# Designing a minibinder against an archaeal 2'-5' RNA ligase family protein

The surface this binder covers combines exposed strand edges with neighboring loops and a mix of aromatic and charged side chains. It belongs to a 2'-5' RNA ligase family protein from Candidatus Bathyarchaeota archaeon. The binder has 66 residues, arranged as three helices and a C-terminal strand.

Target sequence: MPADMSGRIFHVQEILKTVDPRHVYHVPAYFHVTLKLVGWLDDQLKENLPVVLHLIERELQLFKAPMVIFHGVSYFPDVVYLKLHDPKGTIRSMNEVLVGKLGGLIRNFAFEGDSFMPHVTIATFKTKDVDPLLRMVGTMADTGLGSTVLSEVRIVEFRAHLAYGSPKEQIESLRPVQVIHLSEE

Starting binder: MRNPTAAELAEEARKLIEKSDDPELFDFILERIEAGESEAFKQMNAARLLFRLGELAGNRPIDVPP

A model of the two together, with the target as the first chain:
């Protein structure tokens, strides 16, 4: 995430912290957009992993680095997130390619097609007392944070037990298996 | 093969909540997911929760973020 974008996100997080500092407010190195949940590293995926990694790299490196727009702060049942707008459809096309190419190789998850909604998680709830925070989030439903270019894709092992701790733990929670650099337009 | 329903994903997530580090919080989150009106959003959020809970139960989730 570029530094000026991270600064704008930090400003939003500081506002939310004034309402309830008990939640996890993620550090800039944690910010990401999920393209595809691949699955759990069971015996099938372990056997297929070299093919899966090669296929992901081969297909995704054909894309140019997408420009995306962050506009609107919203929430899911478990998190506060930034809405991502994908004006050229590149993020959606990346997801669709992976869904089509990986669907026969992984069995535990095949559900992102109709429900694919790219976003950036900025806070994760740690208490059940969420309503005051969500009322504040509602006042930012139309907040614009501008655009950026996403120039790399990572394949990671997500280590959830680290994702909600210290800044160092949050960085370590996204353990890279592979990094793919996208060409610019 | 069809995608699992939100109810199917929630049931699998519920099995893992007792192994988690905060079962009361995850029960609360799951209740909020199940209260949603859109099947598509319930599926997505239940899948996201299940992915997180799976790691806490000893699975190793693989993800593709940019």
């Amino acid at each position: 995430m570029p530094a000026d974008m991270s600064g704008r996100i930090f400003h939003v997080q500081e506002i939310l912290k004034t309402v309830d500092p008990r939640h996890v407010y993620h550090v800039p190195a944690y910010f990401h957009v999920t393209l595809k949940l691949v699955g759990w590293l069971d015996d099938q995926l372990k056997e297929n992993l070299p093919v899966v990694l090669h296929l992901i790299e081969r297909e995704l490196q054909l894309f140019k680095a997408p420009m995306v727009i962050f506009h609107g702060v919203s929430y899911f049942p478990d998190v506060v997130y930034l809405k991502l707008h994908d004006p050229k459809g590149t993020i959606r096309s990346m997801n669709e390619v992976l869904v089509g190419k990986l669907g026969g190789l992984i069995r535990n998850f095949a559900f992102e097609g109709d429900s694919f909604m790219p976003h950036v998680t900025i806070a994760t709830f740690k208490t059940k007392d969420v309503d005051p925070l969500l009322r504040m989030v509602g006042t930012m439903a139309d907040t614009g944070l501008g655009s950026t270019v996403l120039s790399e894709v990572r394949i990671v092992e997500f280590r959830a037990h680290l994702a909600y701790g210290s800044p160092k733990e949050q960085i370590e929670s996204l353990r890279p298996v592979q990094v793919i650099h996208l060409s610019e337009e | 093969m069809r995608n699992p329903t939100a109810a199917e994903l929630a049931e699998e997530a519920r099995k893992l909540i007792e192994k988690s580090d905060d079962p009361e919080l995850f029960d609360f989150i799951l209740e909020r997911i199940e209260a949603g009106e859109s099947e598509a959003f319930k599926q997505m959020n239940a899948a996201r929760l299940l992915f997180r809970l799976g790691e806490l139960a000893g699975n190793r989730p693989i993800d593709v973020p940019p």

All structures and outcomes here are computed predictions, and none is a laboratory measurement. Each variant mutates the baseline, meaning the best binder so far, and is compared with it.

## The aromatic patch and the strand edges

What happens when Asn59, in the loop before the binder's strand, changes to Asp?

Result: The variant is predicted to bind worse. Both side chains touch the target's Trp40, so the local contact does not explain the drop. Farther away, the binder's Asn3 and Pro4 leave target Phe111, and its Arg60 comes near the like-charged target Arg159.

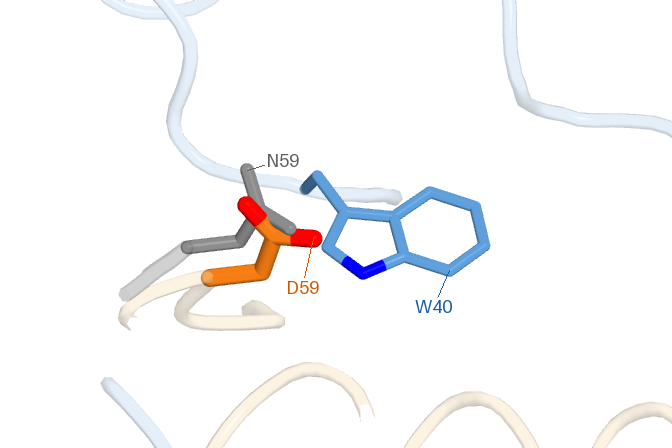
Asn59 to Asp beside target Trp40, with the old side chain in gray, the new one in orange and target residues in blue. Only one of the repeated predictions is pictured each time, with dashes for its possible hydrogen bonds; a bond that most other predictions lack is treated as absent in the text.

What about Phe28 to Trp in the second helix, together with Asp63 to Arg in the strand?

Result: The pair outperforms the baseline in silico, and both mutations are carried forward. Trp28 keeps the target's Lys128 and Val130 and also reaches Phe125 and Thr127. Arg63 trades a hydrogen bond with target Thr34 for one with His32, and lies along Leu37, Val156 and Phe158. Both larger side chains cover more surface, so either could be responsible.

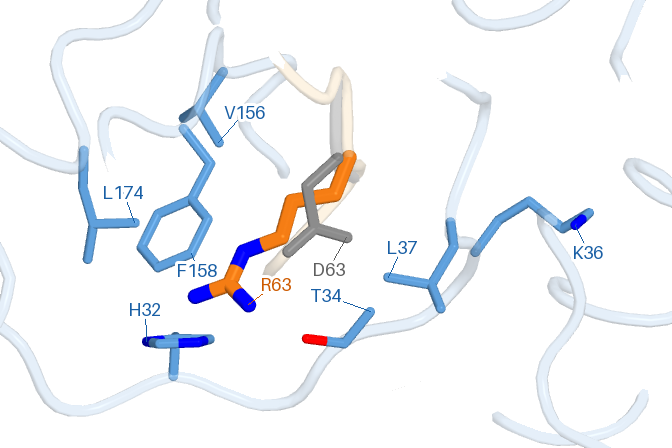
Asp63 to Arg among target His32, Thr34, Leu37, Val156 and Phe158.

How does the third helix respond to Leu50 to Ile plus Gly54 to Ala?

Result: This combination is predicted to be deleterious. Leu50 rests against the target's Trp40 and Phe109, whereas Ile50 has no lasting contact. Ala54 does gain a hold on Trp40, but perhaps too little to offset that loss.

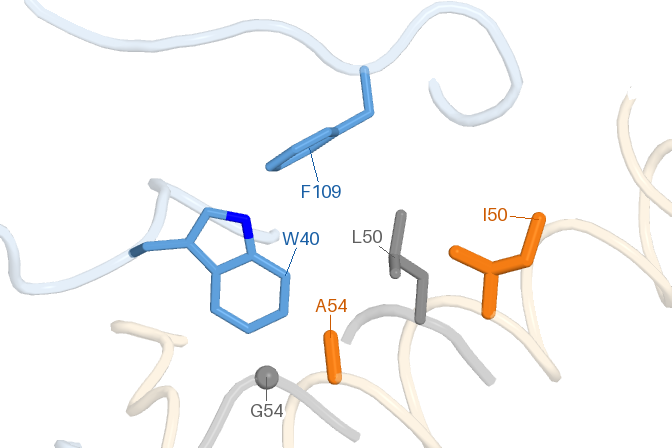
Leu50 to Ile and Gly54 to Ala near target Trp40 and Phe109.

What follows from Phe51 to Met in the third helix and Val64 to Pro in the strand?

Result: Predicted binding is far worse. Met51 keeps the target's Leu37 and adds Trp40. Pro64 retains a backbone hydrogen bond with target Leu35, but loses the one with Lys36 and the contact with Ile56. Proline has no backbone NH to donate, which plausibly disturbs strand pairing, though Met51 may contribute too.

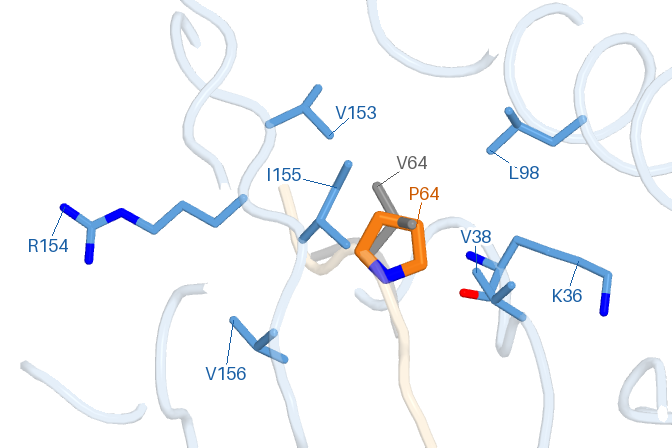
Val64 to Pro near target Lys36, Val38 and Leu98.

## Helical contacts and the C-terminal strand

What is the effect of Leu9 to Val in the first helix with Arg32 to Tyr in the second?

Result: The variant underperforms by a wide margin in silico. In the baseline, Leu9 touches the target's Phe109 and Phe111, while Arg32 lies against target Pro77 and hydrogen bonds to its backbone. The mutant cannot be placed reliably on the target, so its contacts offer no explanation.

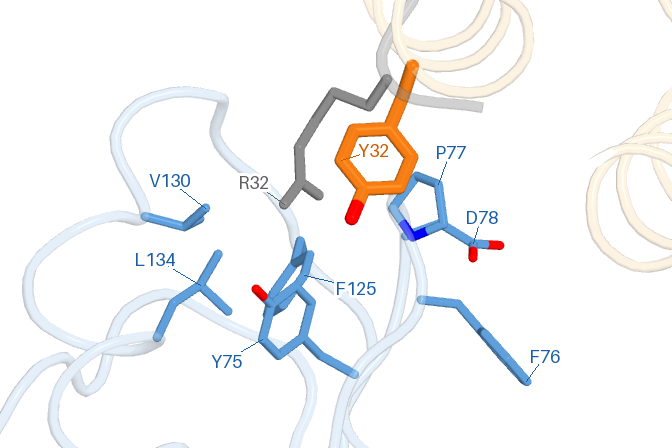
Arg32 to Tyr near target Phe76, Pro77 and Asp78.

Suppose two side chains shrink, with Phe51 to Gly and Ile62 to Val. What then?

Result: The pair is predicted to be strongly deleterious. Gly51 gives up the target's Leu37 and only grazes Trp40. Val62 preserves backbone pairing with target Val38 and Gly39 but no longer reaches Glu157. Removing a ring and placing flexible glycine in a helix seems the likelier cause, although the two mutations are not separated.

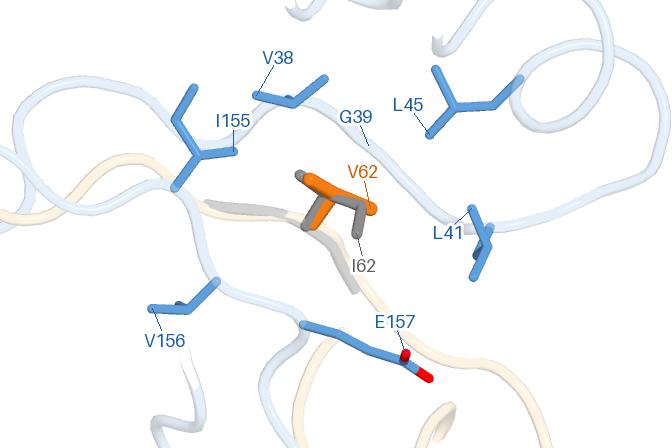
Ile62 to Val beside target Val38, Gly39, Leu41, Leu45 and Glu157.

Near the end of the strand, what does Pro65 to Leu do?

Result: The variant is predicted to bind better and becomes the baseline. Leu65 keeps the target's His32 and Val156 and the backbone hydrogen bond with Arg154, while its packing shifts from Arg154 to Thr34. Leucine may fill this spot more fully, and its backbone is freer than proline's to adopt a strand shape.

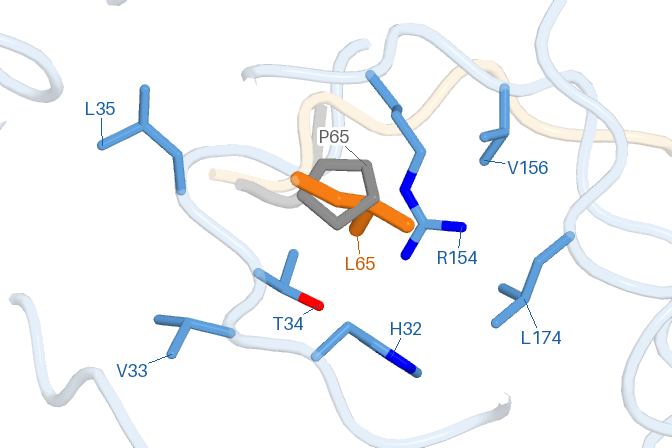
Pro65 to Leu among target His32, Thr34, Arg154 and Val156.

At the other end of the strand, how does Pro61 to Asp fare?

Result: It is predicted to be neutral and is not kept. Asp61 stops packing against the target's Phe158 but still hydrogen bonds to its backbone and touches Trp40. The backbone link may matter more here than the lost side-chain contact.

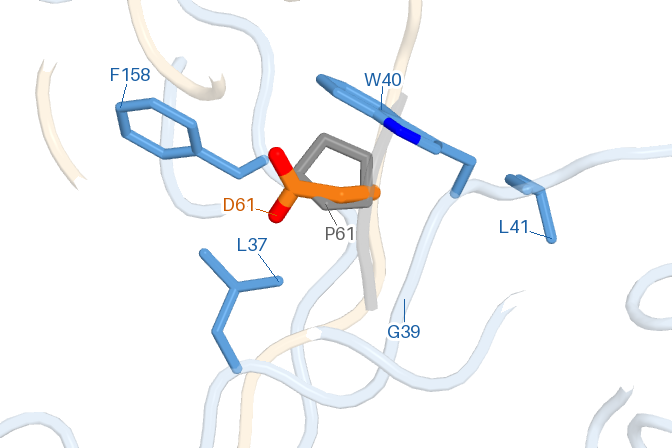
Pro61 to Asp near target Trp40 and Phe158.

What comes of Phe51 to Tyr combined with Ile62 to Arg?

Result: These mutations underperform in silico. Tyr51 holds on to the target's Leu37 and Trp40, exchanging Ala110 for Phe109. Arg62 loses backbone pairing with target Val38 and Gly39, along with the hydrophobic contacts to Val38, Leu41 and Leu49. A long, charged side chain probably suits that greasy site poorly, though Tyr51 could share the blame.

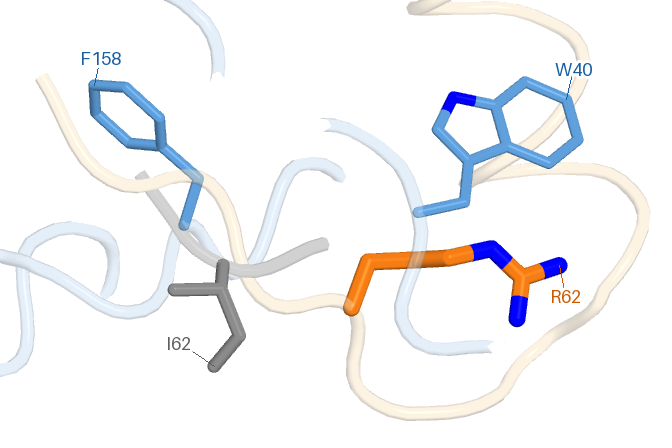
Ile62 to Arg, with the old binder laid onto the new pose and target Trp40 and Phe158 drawn.

Back in the loop, what does Asn59 to Trp bring?

Result: Predicted binding is about the same, and the baseline stays. The large ring touches only the target's Trp40, just as asparagine does. Elsewhere, gains such as binder Leu50 on Trp40 come with losses around target Pro77.

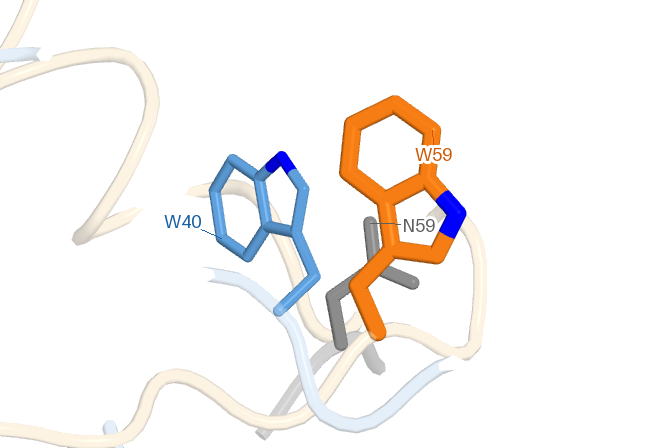
Asn59 to Trp beside target Trp40.

What does Val64 to Pro do on its own?

Result: The mutation is predicted to be deleterious. Val64 pairs with the backbone of the target's Leu35 and Lys36 and nestles among Leu35, Ile56 and Leu98. Pro64 loses all of this and merely brushes Arg154. With no second mutation involved, this supports the inference that the position needs a backbone NH, a fitting hydrophobic side chain, or both.

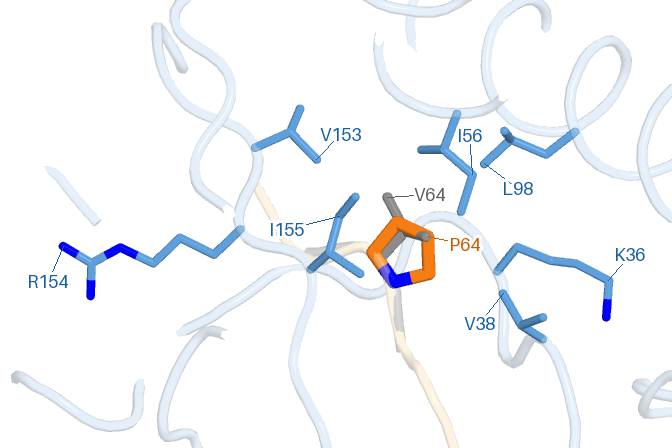
Val64 to Pro near target Lys36, Ile56, Leu98 and Arg154.

How does Leu25 to Ser in the second helix work out alongside Leu65 to Met?

Result: The variant is predicted to bind worse. Small, polar Ser25 loses leucine's contact with the target's Lys126. Met65 keeps the backbone bond to target Arg154 and swaps Thr34 for Leu174. The loss at position 25 looks more substantial, but either change could matter.

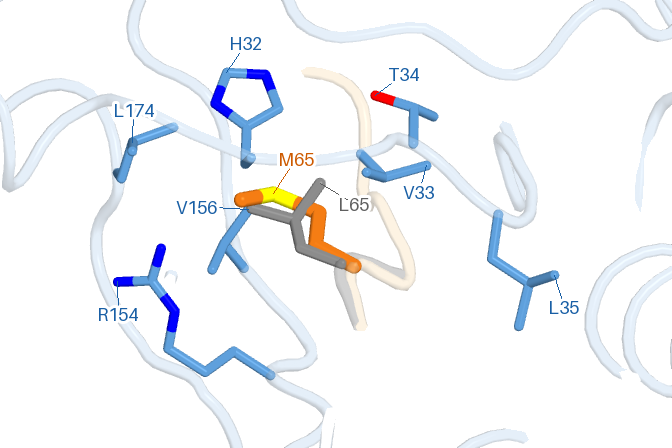
Leu65 to Met among target His32, Thr34, Val156 and Leu174.

## The third helix and its surroundings

What happens with Asn3 to Tyr near the N-terminus and Arg52 to His in the third helix?

Result: In silico, the pair underperforms. Tyr3 loses a hydrogen bond to the target's Asp114 and most of its contact with Phe111. His52 hydrogen bonds to target Tyr164 but gives up the salt bridge with Asp78. Both changes remove a partner for an acidic target residue, which may explain the decline.

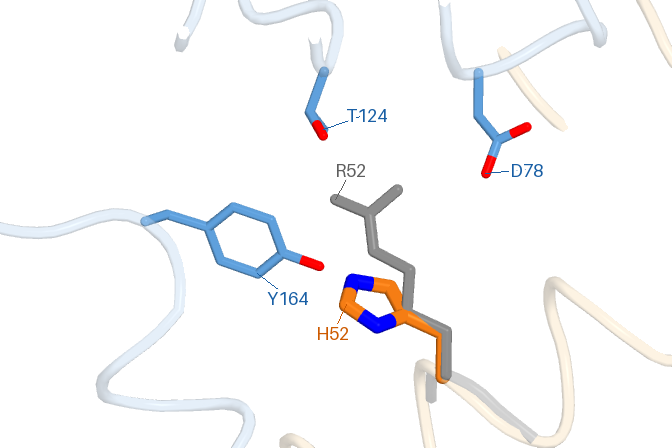
Arg52 to His near target Asp78 and Tyr164.

What if the ring moves one helical turn, through Phe51 to Thr and Glu55 to Phe?

Result: Predicted binding is worse. Thr51 leaves the target's Leu37, Trp40 and Ala110 and touches Phe158 instead. Phe55 keeps Trp40 but loses Phe158. The new ring apparently does not make up for the old one.

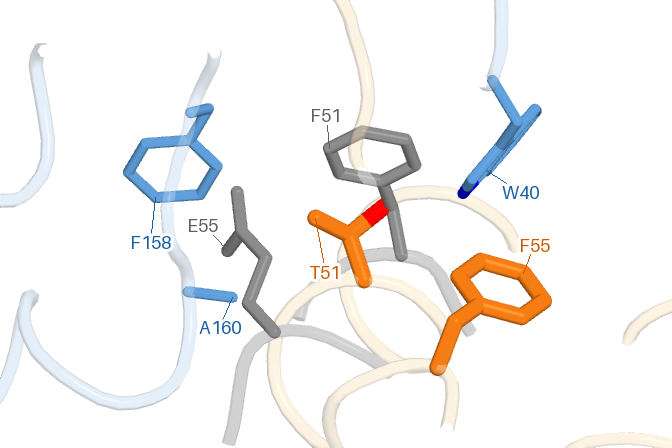
Phe51 to Thr and Glu55 to Phe near target Trp40, Phe158 and Ala160, with the old binder laid onto the new pose.

And what of adding rings with Arg48 to Phe and Gly54 to Tyr?

Result: Together they are predicted to be neutral, and neither is kept. Phe48 loses a salt bridge with the target's Asp78, keeps Phe76 and adds Phe111, while Tyr54 settles against Trp40. The extra aromatic packing may roughly balance the lost charge pair.

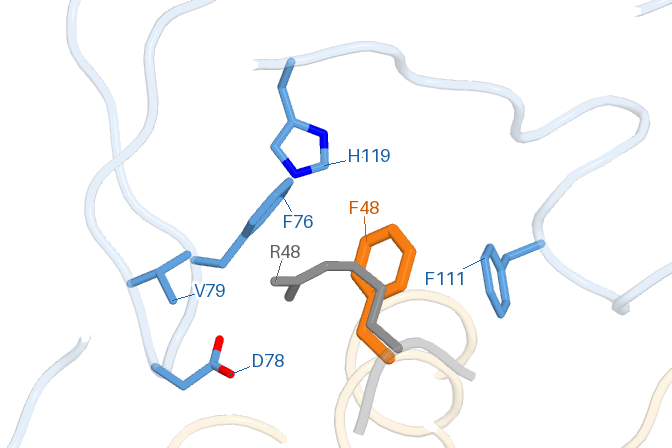
Arg48 to Phe near target Phe76, Asp78 and Phe111.

## The loop-to-strand junction and the second helix

Just before the strand, what is the effect of Arg60 to Gln?

Result: The variant performs about like the baseline in silico and is not adopted. Gln60 retains the backbone hydrogen bond with the target's Leu41. It loses the salt bridge with target Glu157 but also removes a positive charge near Arg159, and these effects may cancel.

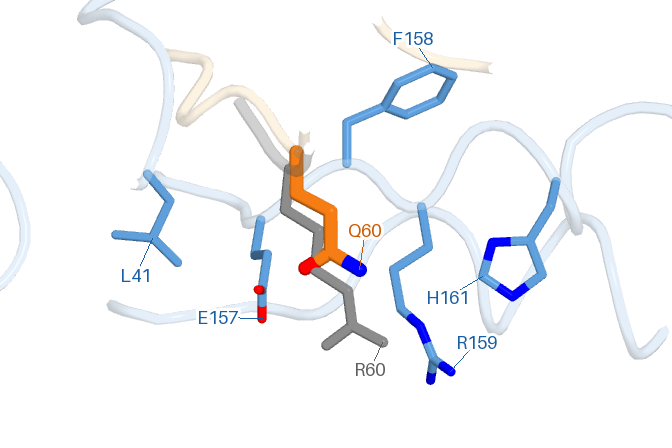
Arg60 to Gln near target Leu41, Glu157 and Arg159.

How does the binder respond to Leu25 to Phe with Pro61 to Val?

Result: It is predicted to bind better, so both mutations join the baseline. Phe25 extends from the target's Lys126 to Phe125 and Thr127, which binder Trp28 now releases. Val61 keeps Trp40 and the backbone bond with target Phe158, shifting its packing from Phe158 to Leu37. Valine's preference for strands may help, as may the broader ring at 25, but their shares are unknown.

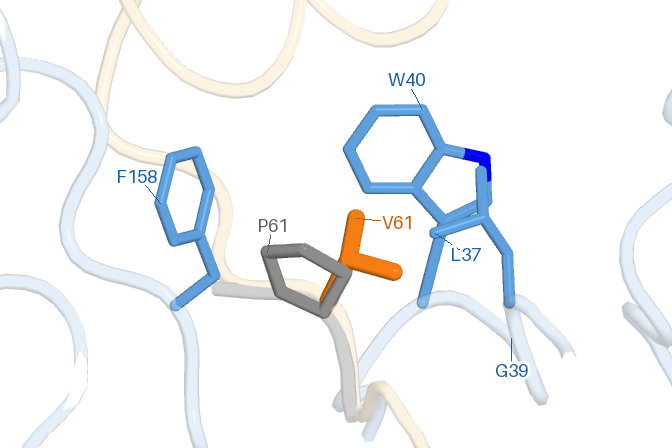
Pro61 to Val among target Leu37, Trp40 and Phe158.

What follows from Phe41 to Tyr in the third helix and Arg60 to Tyr?

Result: The pair is predicted to bind far worse. Tyr41 adds contact with the target's Phe76 and a hydrogen bond to the backbone of Tyr75. Tyr60 spreads over target Glu157, Arg159 and His161 but loses the salt bridge, a loss that Gln60 tolerates. These local changes hardly explain the drop, though the binder's Asn3 and Pro4 also detach from target Phe111.

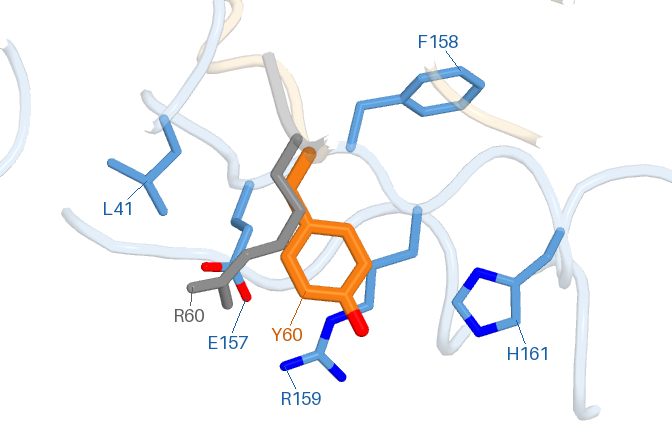
Arg60 to Tyr among target Leu41, Glu157, Arg159 and His161.

## The whole interface

The best design carries Leu25 to Phe, Phe28 to Trp, Pro61 to Val, Asp63 to Arg and Pro65 to Leu. It is predicted to bind far better than the starting binder, with a confidently modelled interface.

Final binder: MRNPTAAELAEEARKLIEKSDDPEFFDWILERIEAGESEAFKQMNAARLLFRLGELAGNRVIRVLP

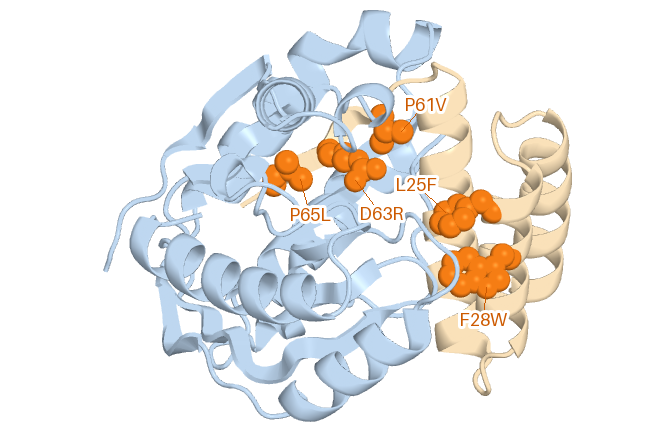
The final complex, with the target in pale blue, the binder in pale orange and side chains that differ from the start as orange spheres.

The predictions favor a binder strand that pairs with target backbone on both sides, along Leu35 to Gly39 and Arg154 to Phe158. On the binder, they favor hydrophobic Ile62 and Val64, and Leu over Pro at 65. Val61 and the long Arg63 also fit, though each arrives with another mutation.

In the binder's helices, the favored design places aromatic rings at 25 and 28 against the target's Phe125 to Val130 stretch, and Phe51 against target Leu37 and Trp40. Every variant replacing Phe51 underperforms in silico, although each includes a second change. The design also keeps binder Arg32 by target Pro77, Arg48 and Arg52 by Asp78, and Asn3 and Leu9 by Phe111.

The predictions argue most directly against Pro at binder position 64 and Asp at 59. Paired mutations also cast doubt on Arg at 62 and small side chains at 25 or 51. Extra bulk alone is no guarantee of a predicted gain, and the modelled pairing of the strand is worth preserving.